Interviewer: How does a small protein grip a patch of nonpolar side chains bordered by a loop of polar backbone groups? That is the problem at this site on the galactose-6-phosphate isomerase subunit LacB.

The target is: MKIAIASDLSGFPLKEALVAHLKSKGYDVLDFGIEDANHPQPYYIQAPKVAKAILEKKAEKGILVCGTGQGMAIVANKHKGIYACVVDDIFSAERAKIINNANIITLGGWITAPFVGAQIVDAYLAMEFTQKMEERKEFLTNSFNQVKVLEEENFA

The starting minibinder is: MKFKKVEFDSLEATFEFLKSVTPRDVKHQMTPAVYEKMLKKLKKYYKEYGDKVAEKLREIFAGNPDRGDRNIRLLFEFTVEALEKAGAEQ

Modelled complex:
Amino acid sequence: MKIAIASDLSGFPLKEALVAHLKSKGYDVLDFGIEDANHPQPYYIQAPKVAKAILEKKAEKGILVCGTGQGMAIVANKHKGIYACVVDDIFSAERAKIINNANIITLGGWITAPFVGAQIVDAYLAMEFTQKMEERKEFLTNSFNQVKVLEEENFA
Amino acid sequence: MKFKKVEFDSLEATFEFLKSVTPRDVKHQMTPAVYEKMLKKLKKYYKEYGDKVAEKLREIFAGNPDRGDRNIRLLFEFTVEALEKAGAEQ
């Protein structure tokens, strides 16, 4: 599984910890930076790199880290075909995939300690759409399709 | 550095370590690797002492002046949950 990851300056320490963690678990990681704290790039430059990697099928899932994660999610969701969720705990990380079929999660480097972030990312990556809710699979699928209908209407 | 050299070589040392951690320690020094090292040792102690380990961790958390900090709360919450899960799989 190929995972795209990026951060701005605020998310850089957490992003580096997550890159090391994901590599230690055997994931193929595409790291779009930032590369070091002396060459900062803002969240609105960084989020598109991961979004485009997913849309171009260079990665299957994405992780974006800034101060709160919120700016990363906002910018990622400006891309048709991207469904990004801010996640702060195991429950929200799992449900980002299970319920909403998120292809990107975002985290806040000001909020989430590195070991917490590792737990969150592992939880997200372990889930499949509708998993643990198979009795509601049709409902969830229809709901996601309505999100795509709205997307087609708004991104013409 | 407090976290790089800690070996968690006894249950008592591990509890004293956990009593002393601050939000800054957790944020800057509790890497996934350090956390997994601690957890691995605590799982061994849990096999030996059972629920008393989890009970003590809850007591340490309740007495922590930083218990309102999200990362401190999650440190103890994740650890207790992992120990109880490992005990149930035994």

Designer: It has to fit the surface and compensate for the water it displaces. Every structure and effect on binding here comes from computation, not measurement. Each trial mutates the best design so far, the reference, and is compared with it.

Interviewer: What happens with K27R and E36D together?

Designer: Binder Lys27 hydrogen-bonds to the target backbone at Gly109 and Trp110 and lies against Trp110, Thr112 and Ala113, while binder Glu36 grazes target Gln119. The pair is expected to hurt badly. No reliable binding pose emerges, and this trial cannot separate the two mutations.

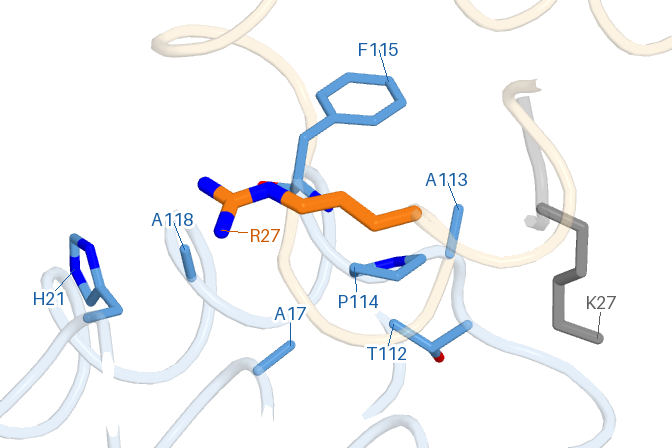
K27R overlaid on the earlier pose, with the old side chain gray, the new one orange, and target residues including Thr112 and Ala113 blue. Throughout, dashed lines are the polar contacts of just the one model drawn; the text follows the consensus of the predictions, so the two can differ.

Interviewer: And K27Q alone?

Designer: Replacing that same loop-binding lysine with glutamine is expected to hurt severely. The binder's placement becomes uncertain, perhaps because glutamine offers the target loop a shorter hydrocarbon stem.

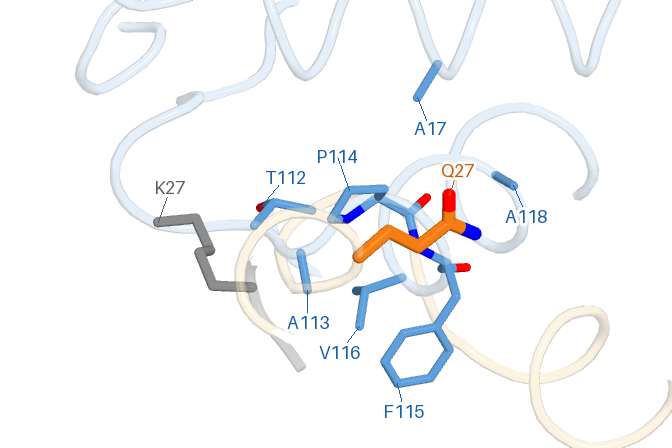
K27Q overlaid on the earlier pose, near target Thr112, Ala113 and Pro114.

Interviewer: What about Y45W with N64S?

Designer: Neither binder Tyr45, in helix 3, nor Asn64, in a loop, steadily touches the target. Together the mutations are expected to help, and both enter the reference. The new residues make no steady contact either, so contacts don't explain the gain.

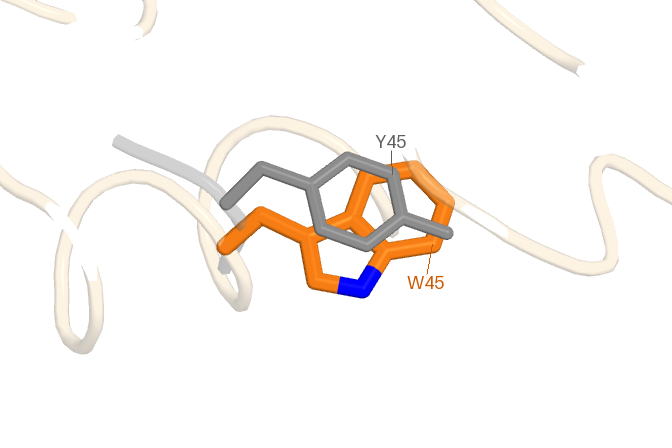
Y45W, with no target residue close enough to draw.

Interviewer: How does P32N fare?

Designer: Binder Pro32, in helix 3, nestles against target His21, Pro114, Phe115 and Ala118. Asparagine is expected to hurt greatly. The model finds no dependable pose; a flexible, polar residue probably substitutes poorly for a rigid, nonpolar ring.

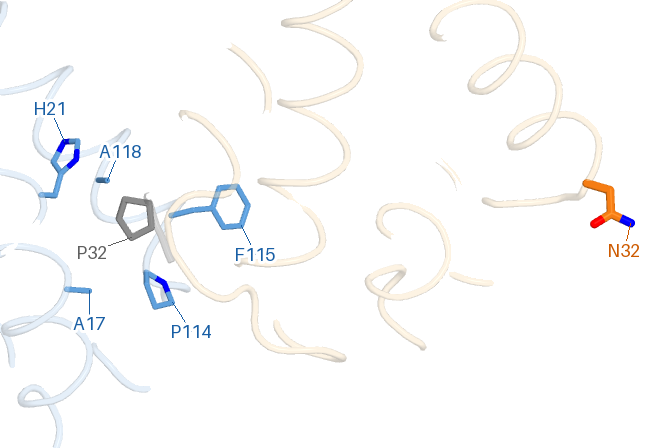
P32N overlaid on the earlier pose, beside target His21, Pro114, Phe115 and Ala118.

Interviewer: And V26M with M30L?

Designer: Binder Val26 and Met30 both touch target Phe115, and Met30 also shares a backbone-to-backbone hydrogen bond with it. This combination is expected to hurt a great deal. It leaves the pose unresolved although both replacements are hydrophobic, suggesting that shape matters here.

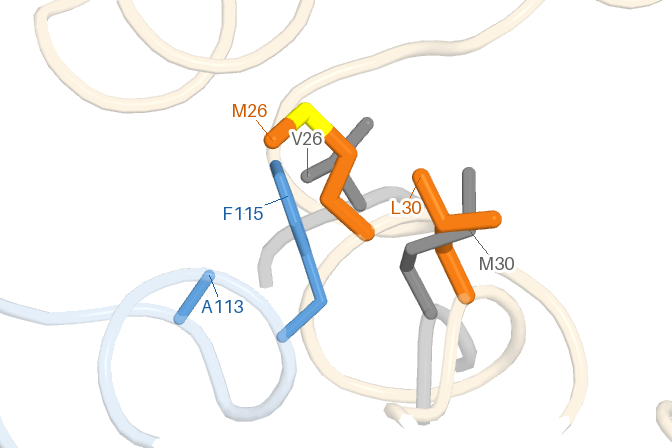
V26M and M30L with target Ala113 and Phe115.

Interviewer: What does E36D do by itself?

Designer: In the current reference, binder Glu36, in helix 3, has no lasting target contact. Shortening it is expected to hurt sharply. No trustworthy pose remains, which contacts cannot explain, though aspartate's weaker preference for helices might. The earlier paired loss therefore can't be pinned on K27R.

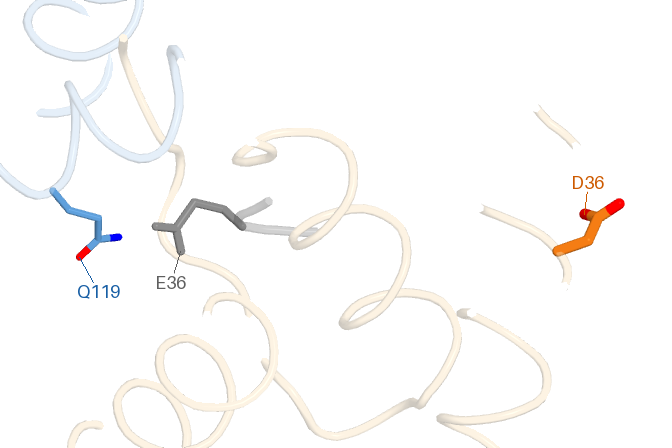
E36D overlaid on the earlier pose, near target Gln119.

Interviewer: What about R70K?

Designer: Binder Arg70, in helix 5, hydrogen-bonds to the backbone of target Asp88 and leans on Ile111. Lysine is expected to make little difference, so the reference keeps arginine. The Ile111 contact goes but the hydrogen bond survives, suggesting that either long, positive donor can serve.

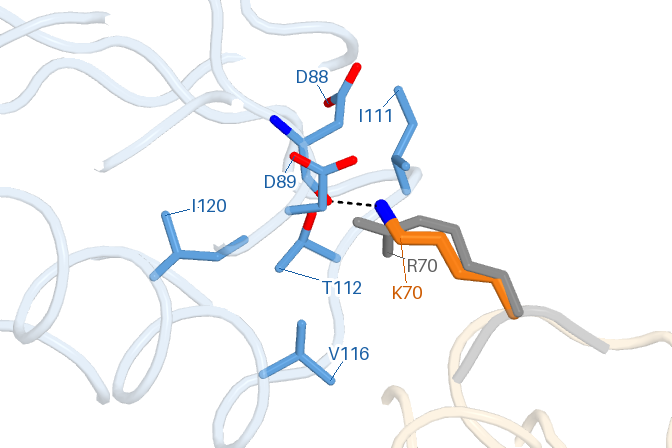
R70K with target residues including Asp88 and Ile111.

Interviewer: And M30I?

Designer: This changes only the binder's loop methionine, which meets target Phe115 through packing and a backbone hydrogen bond. It is expected to hurt substantially. The complex cannot be modelled with confidence; a branched side chain may fit poorly where methionine can bend, as may also be true of the earlier leucine.

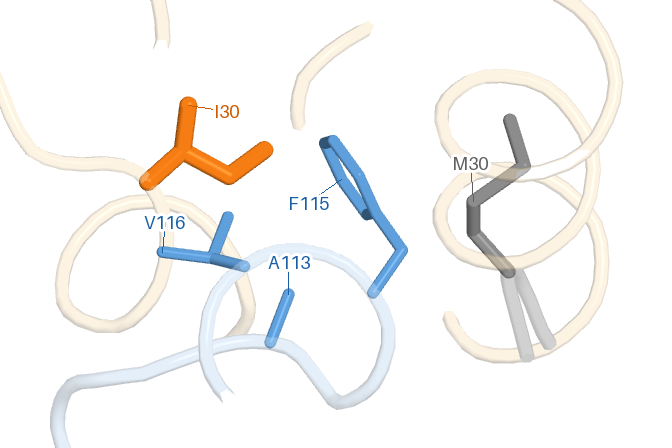
M30I overlaid on the earlier pose, with target Ala113, Phe115 and Val116.

Interviewer: What comes of V26M with K27V?

Designer: Binder Val26 touches target Phe115, while binder Lys27 bonds to the target's Gly109 and Trp110 backbone and rests against Trp110 and Thr112. The two mutations are expected to hurt. Met26 reaches target Ala113 and Phe115, but Val27 keeps only the Trp110 packing. Elsewhere, binder Pro32, Arg70 and Phe78 lose their packing against target His21, Ile111 and Val116, respectively. Either mutation could be shifting the binder.

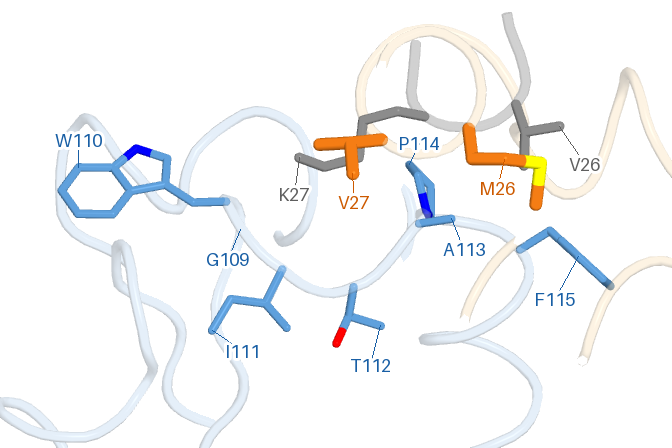
V26M and K27V beside target Gly109 through Phe115.

Interviewer: And K27M?

Designer: The starting point is again that lysine, with its hydrogen bonds and packing along the target loop. Methionine is expected to help, and it joins the reference. It gives up the hydrogen bonds and settles against target Ile111 and Thr112. A long, slender, nonpolar stretch may be what counts: lysine's stem supplies one, valine is short, and glutamine and arginine end in broad polar groups.

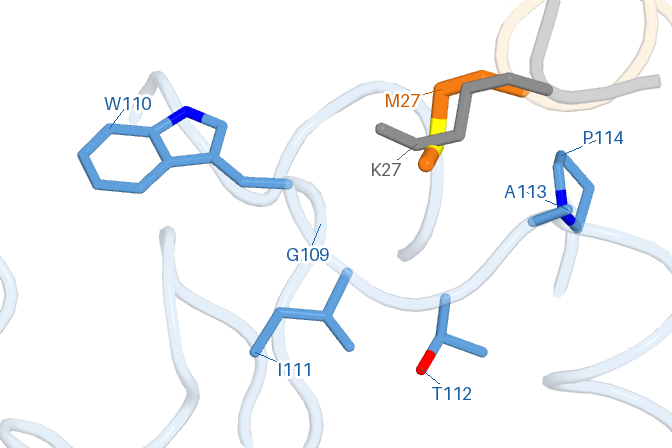
K27M beside target Gly109 through Pro114.

Interviewer: How about L75K?

Designer: Binder Leu75, in helix 5, sits against target Phe115. Lysine there is expected to hurt heavily. It still touches Phe115, but binder Met30 loses its hydrogen bond to that residue and binder Phe78 loses its packing there. Binder Met27 also trades target Ile111 for Ala113. A charge probably unsettles this hydrophobic cluster.

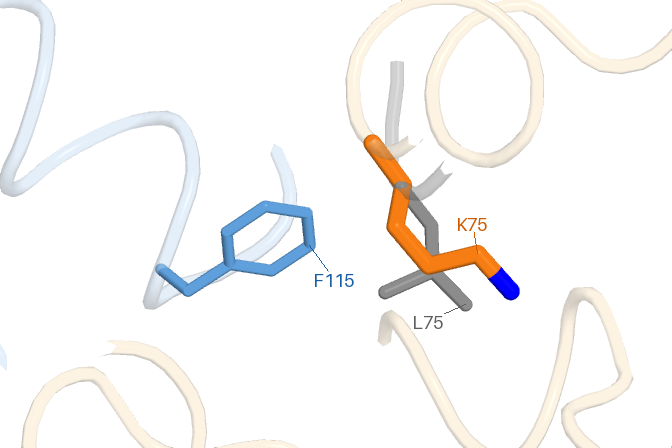
L75K with target Phe115.

Interviewer: What about Y35M with N71I?

Designer: Binder Tyr35 contacts target Phe115. Binder Asn71 hydrogen-bonds to the target backbone at Ile111 and Ala113 and also packs against Ala113. Changing both is expected to hurt badly. No convincing pose results. Isoleucine's side chain cannot form those bonds, but losing the aromatic ring could matter too.

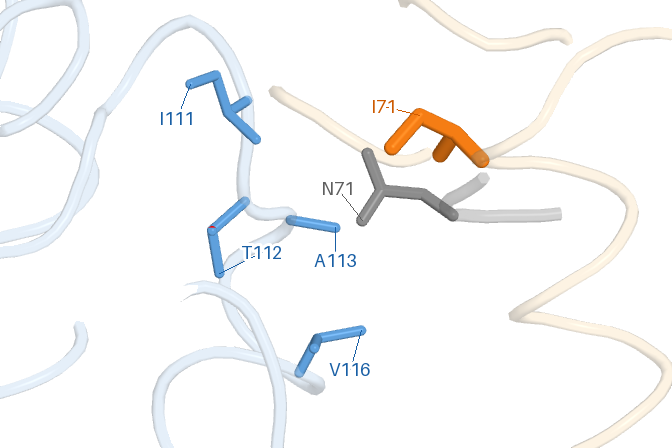
N71I with target Ile111, Thr112, Ala113 and Val116.

Interviewer: And L75V?

Designer: Swapping the binder leucine beside target Phe115 for valine is expected to hurt, though less than lysine. The contact persists, so the cost may come from looser packing or from valine's poorer fit in a helix.

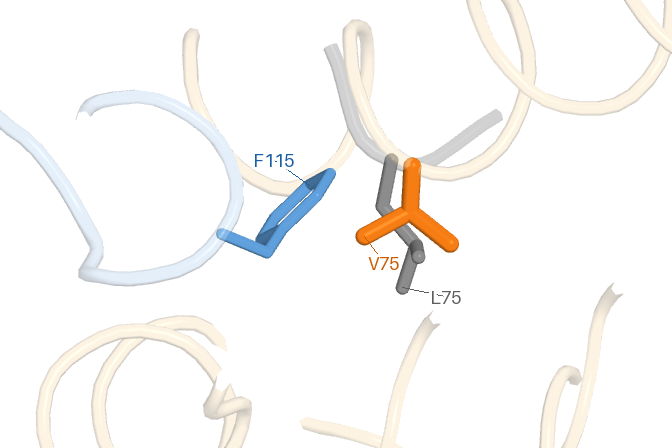
L75V with target Phe115.

Interviewer: What does F78A do?

Designer: Binder Phe78, in helix 5, spans target Ile90, Phe115, Val116 and Gln119. Removing its ring is expected to hurt. Alanine only brushes Gln119, presumably leaving the hydrophobic patch less covered.

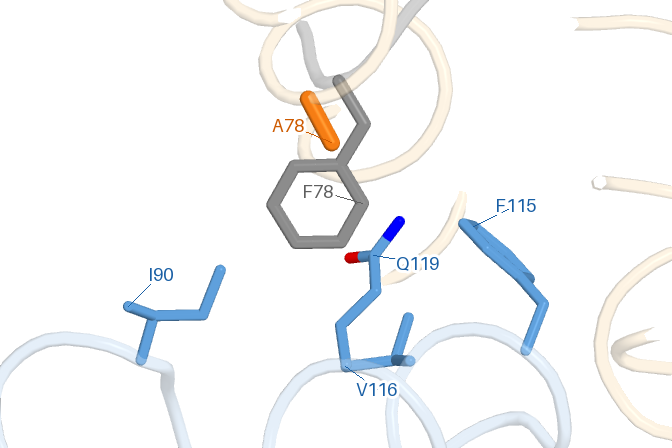
F78A with target Ile90, Phe115, Val116 and Gln119.

Interviewer: And M38V with S64N?

Designer: Binder Met38, in helix 3, and Ser64 lack steady target contacts, and S64N restores the starting residue. The pair is expected to hurt. Neither replacement gains a stable contact, so the cause may lie within the binder's fold, at either position.

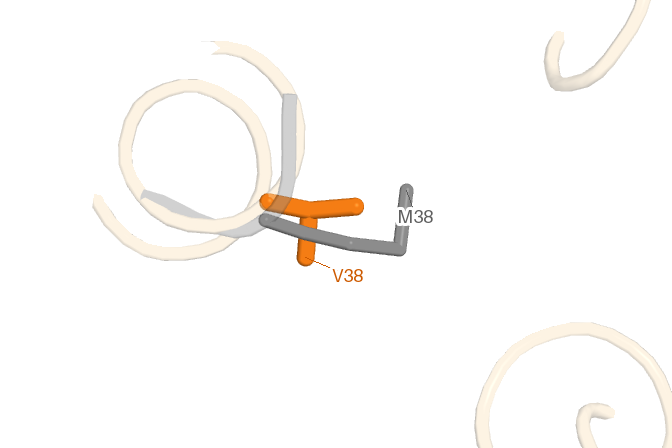
M38V, with no target residue near enough to show.

Interviewer: What about H28R?

Designer: Binder His28, in helix 2, makes no consistent contact with the target. Arginine is expected to help, and the reference takes it on. It makes no steady contact itself, but its neighbor Met27 now also reaches target Trp110 and Ala113, which suggests an indirect improvement in how the helix sits.

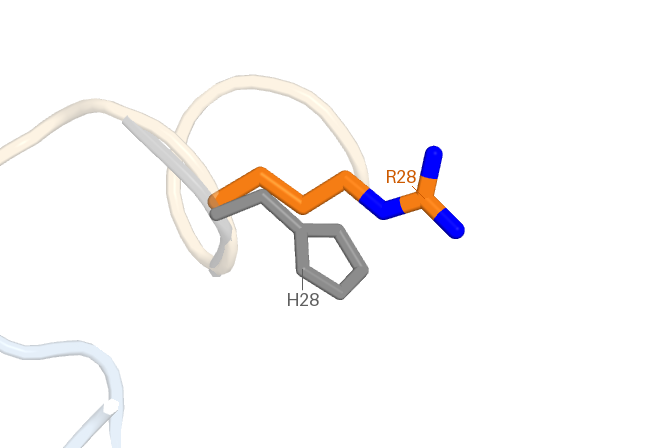
H28R, with no target residue close enough to appear.

Interviewer: Which design is best overall?

Designer: The one carrying K27M, H28R, Y45W and N64S, which together are expected to help greatly relative to the start. Its interface is confidently predicted.

Its sequence is: MKFKKVEFDSLEATFEFLKSVTPRDVMRQMTPAVYEKMLKKLKKWYKEYGDKVAEKLREIFAGSPDRGDRNIRLLFEFTVEALEKAGAEQ

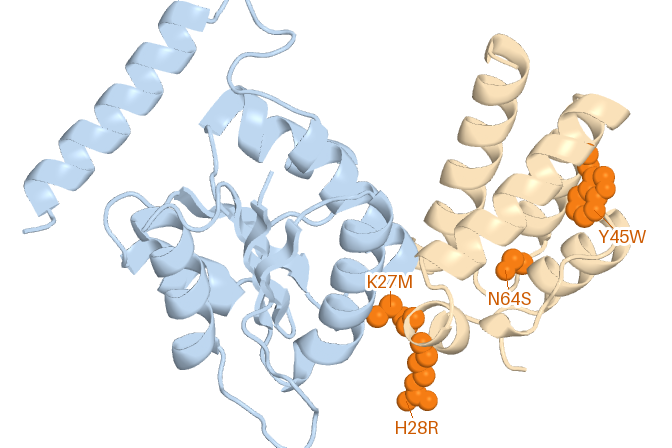
The final complex, with the target pale blue, the binder pale orange, and the side chains changed by K27M, H28R, Y45W and N64S as orange spheres.

Interviewer: So what does this target want from a binder?

Designer: The predictions favor a fitted, largely hydrophobic cradle around target Phe115. The binder builds it from compact Val26, flexible Met30, rigid Pro32, aromatic Tyr35, aliphatic Leu75 and the broad ring of Phe78, with its Leu74 covering target Val116. Along the target loop from Trp110 to Ala113, they favor a long, unbranched, nonpolar side chain at binder position 27. Hydrogen bonds to the target backbone come from arginine or lysine at binder position 70 and asparagine at 71. The case for binder Val26, Tyr35 and Asn71 rests on contacts and paired mutations, and that for Leu74 on contacts alone.

On the binder, the predictions argue against glutamine at 27, branching at 30, asparagine at 32, lysine at 75, and smaller side chains at 75 or 78. They also favor attention to residues without steady target contacts: keep Glu36 rather than aspartate, retain Arg28, and carry Trp45 and Ser64 together.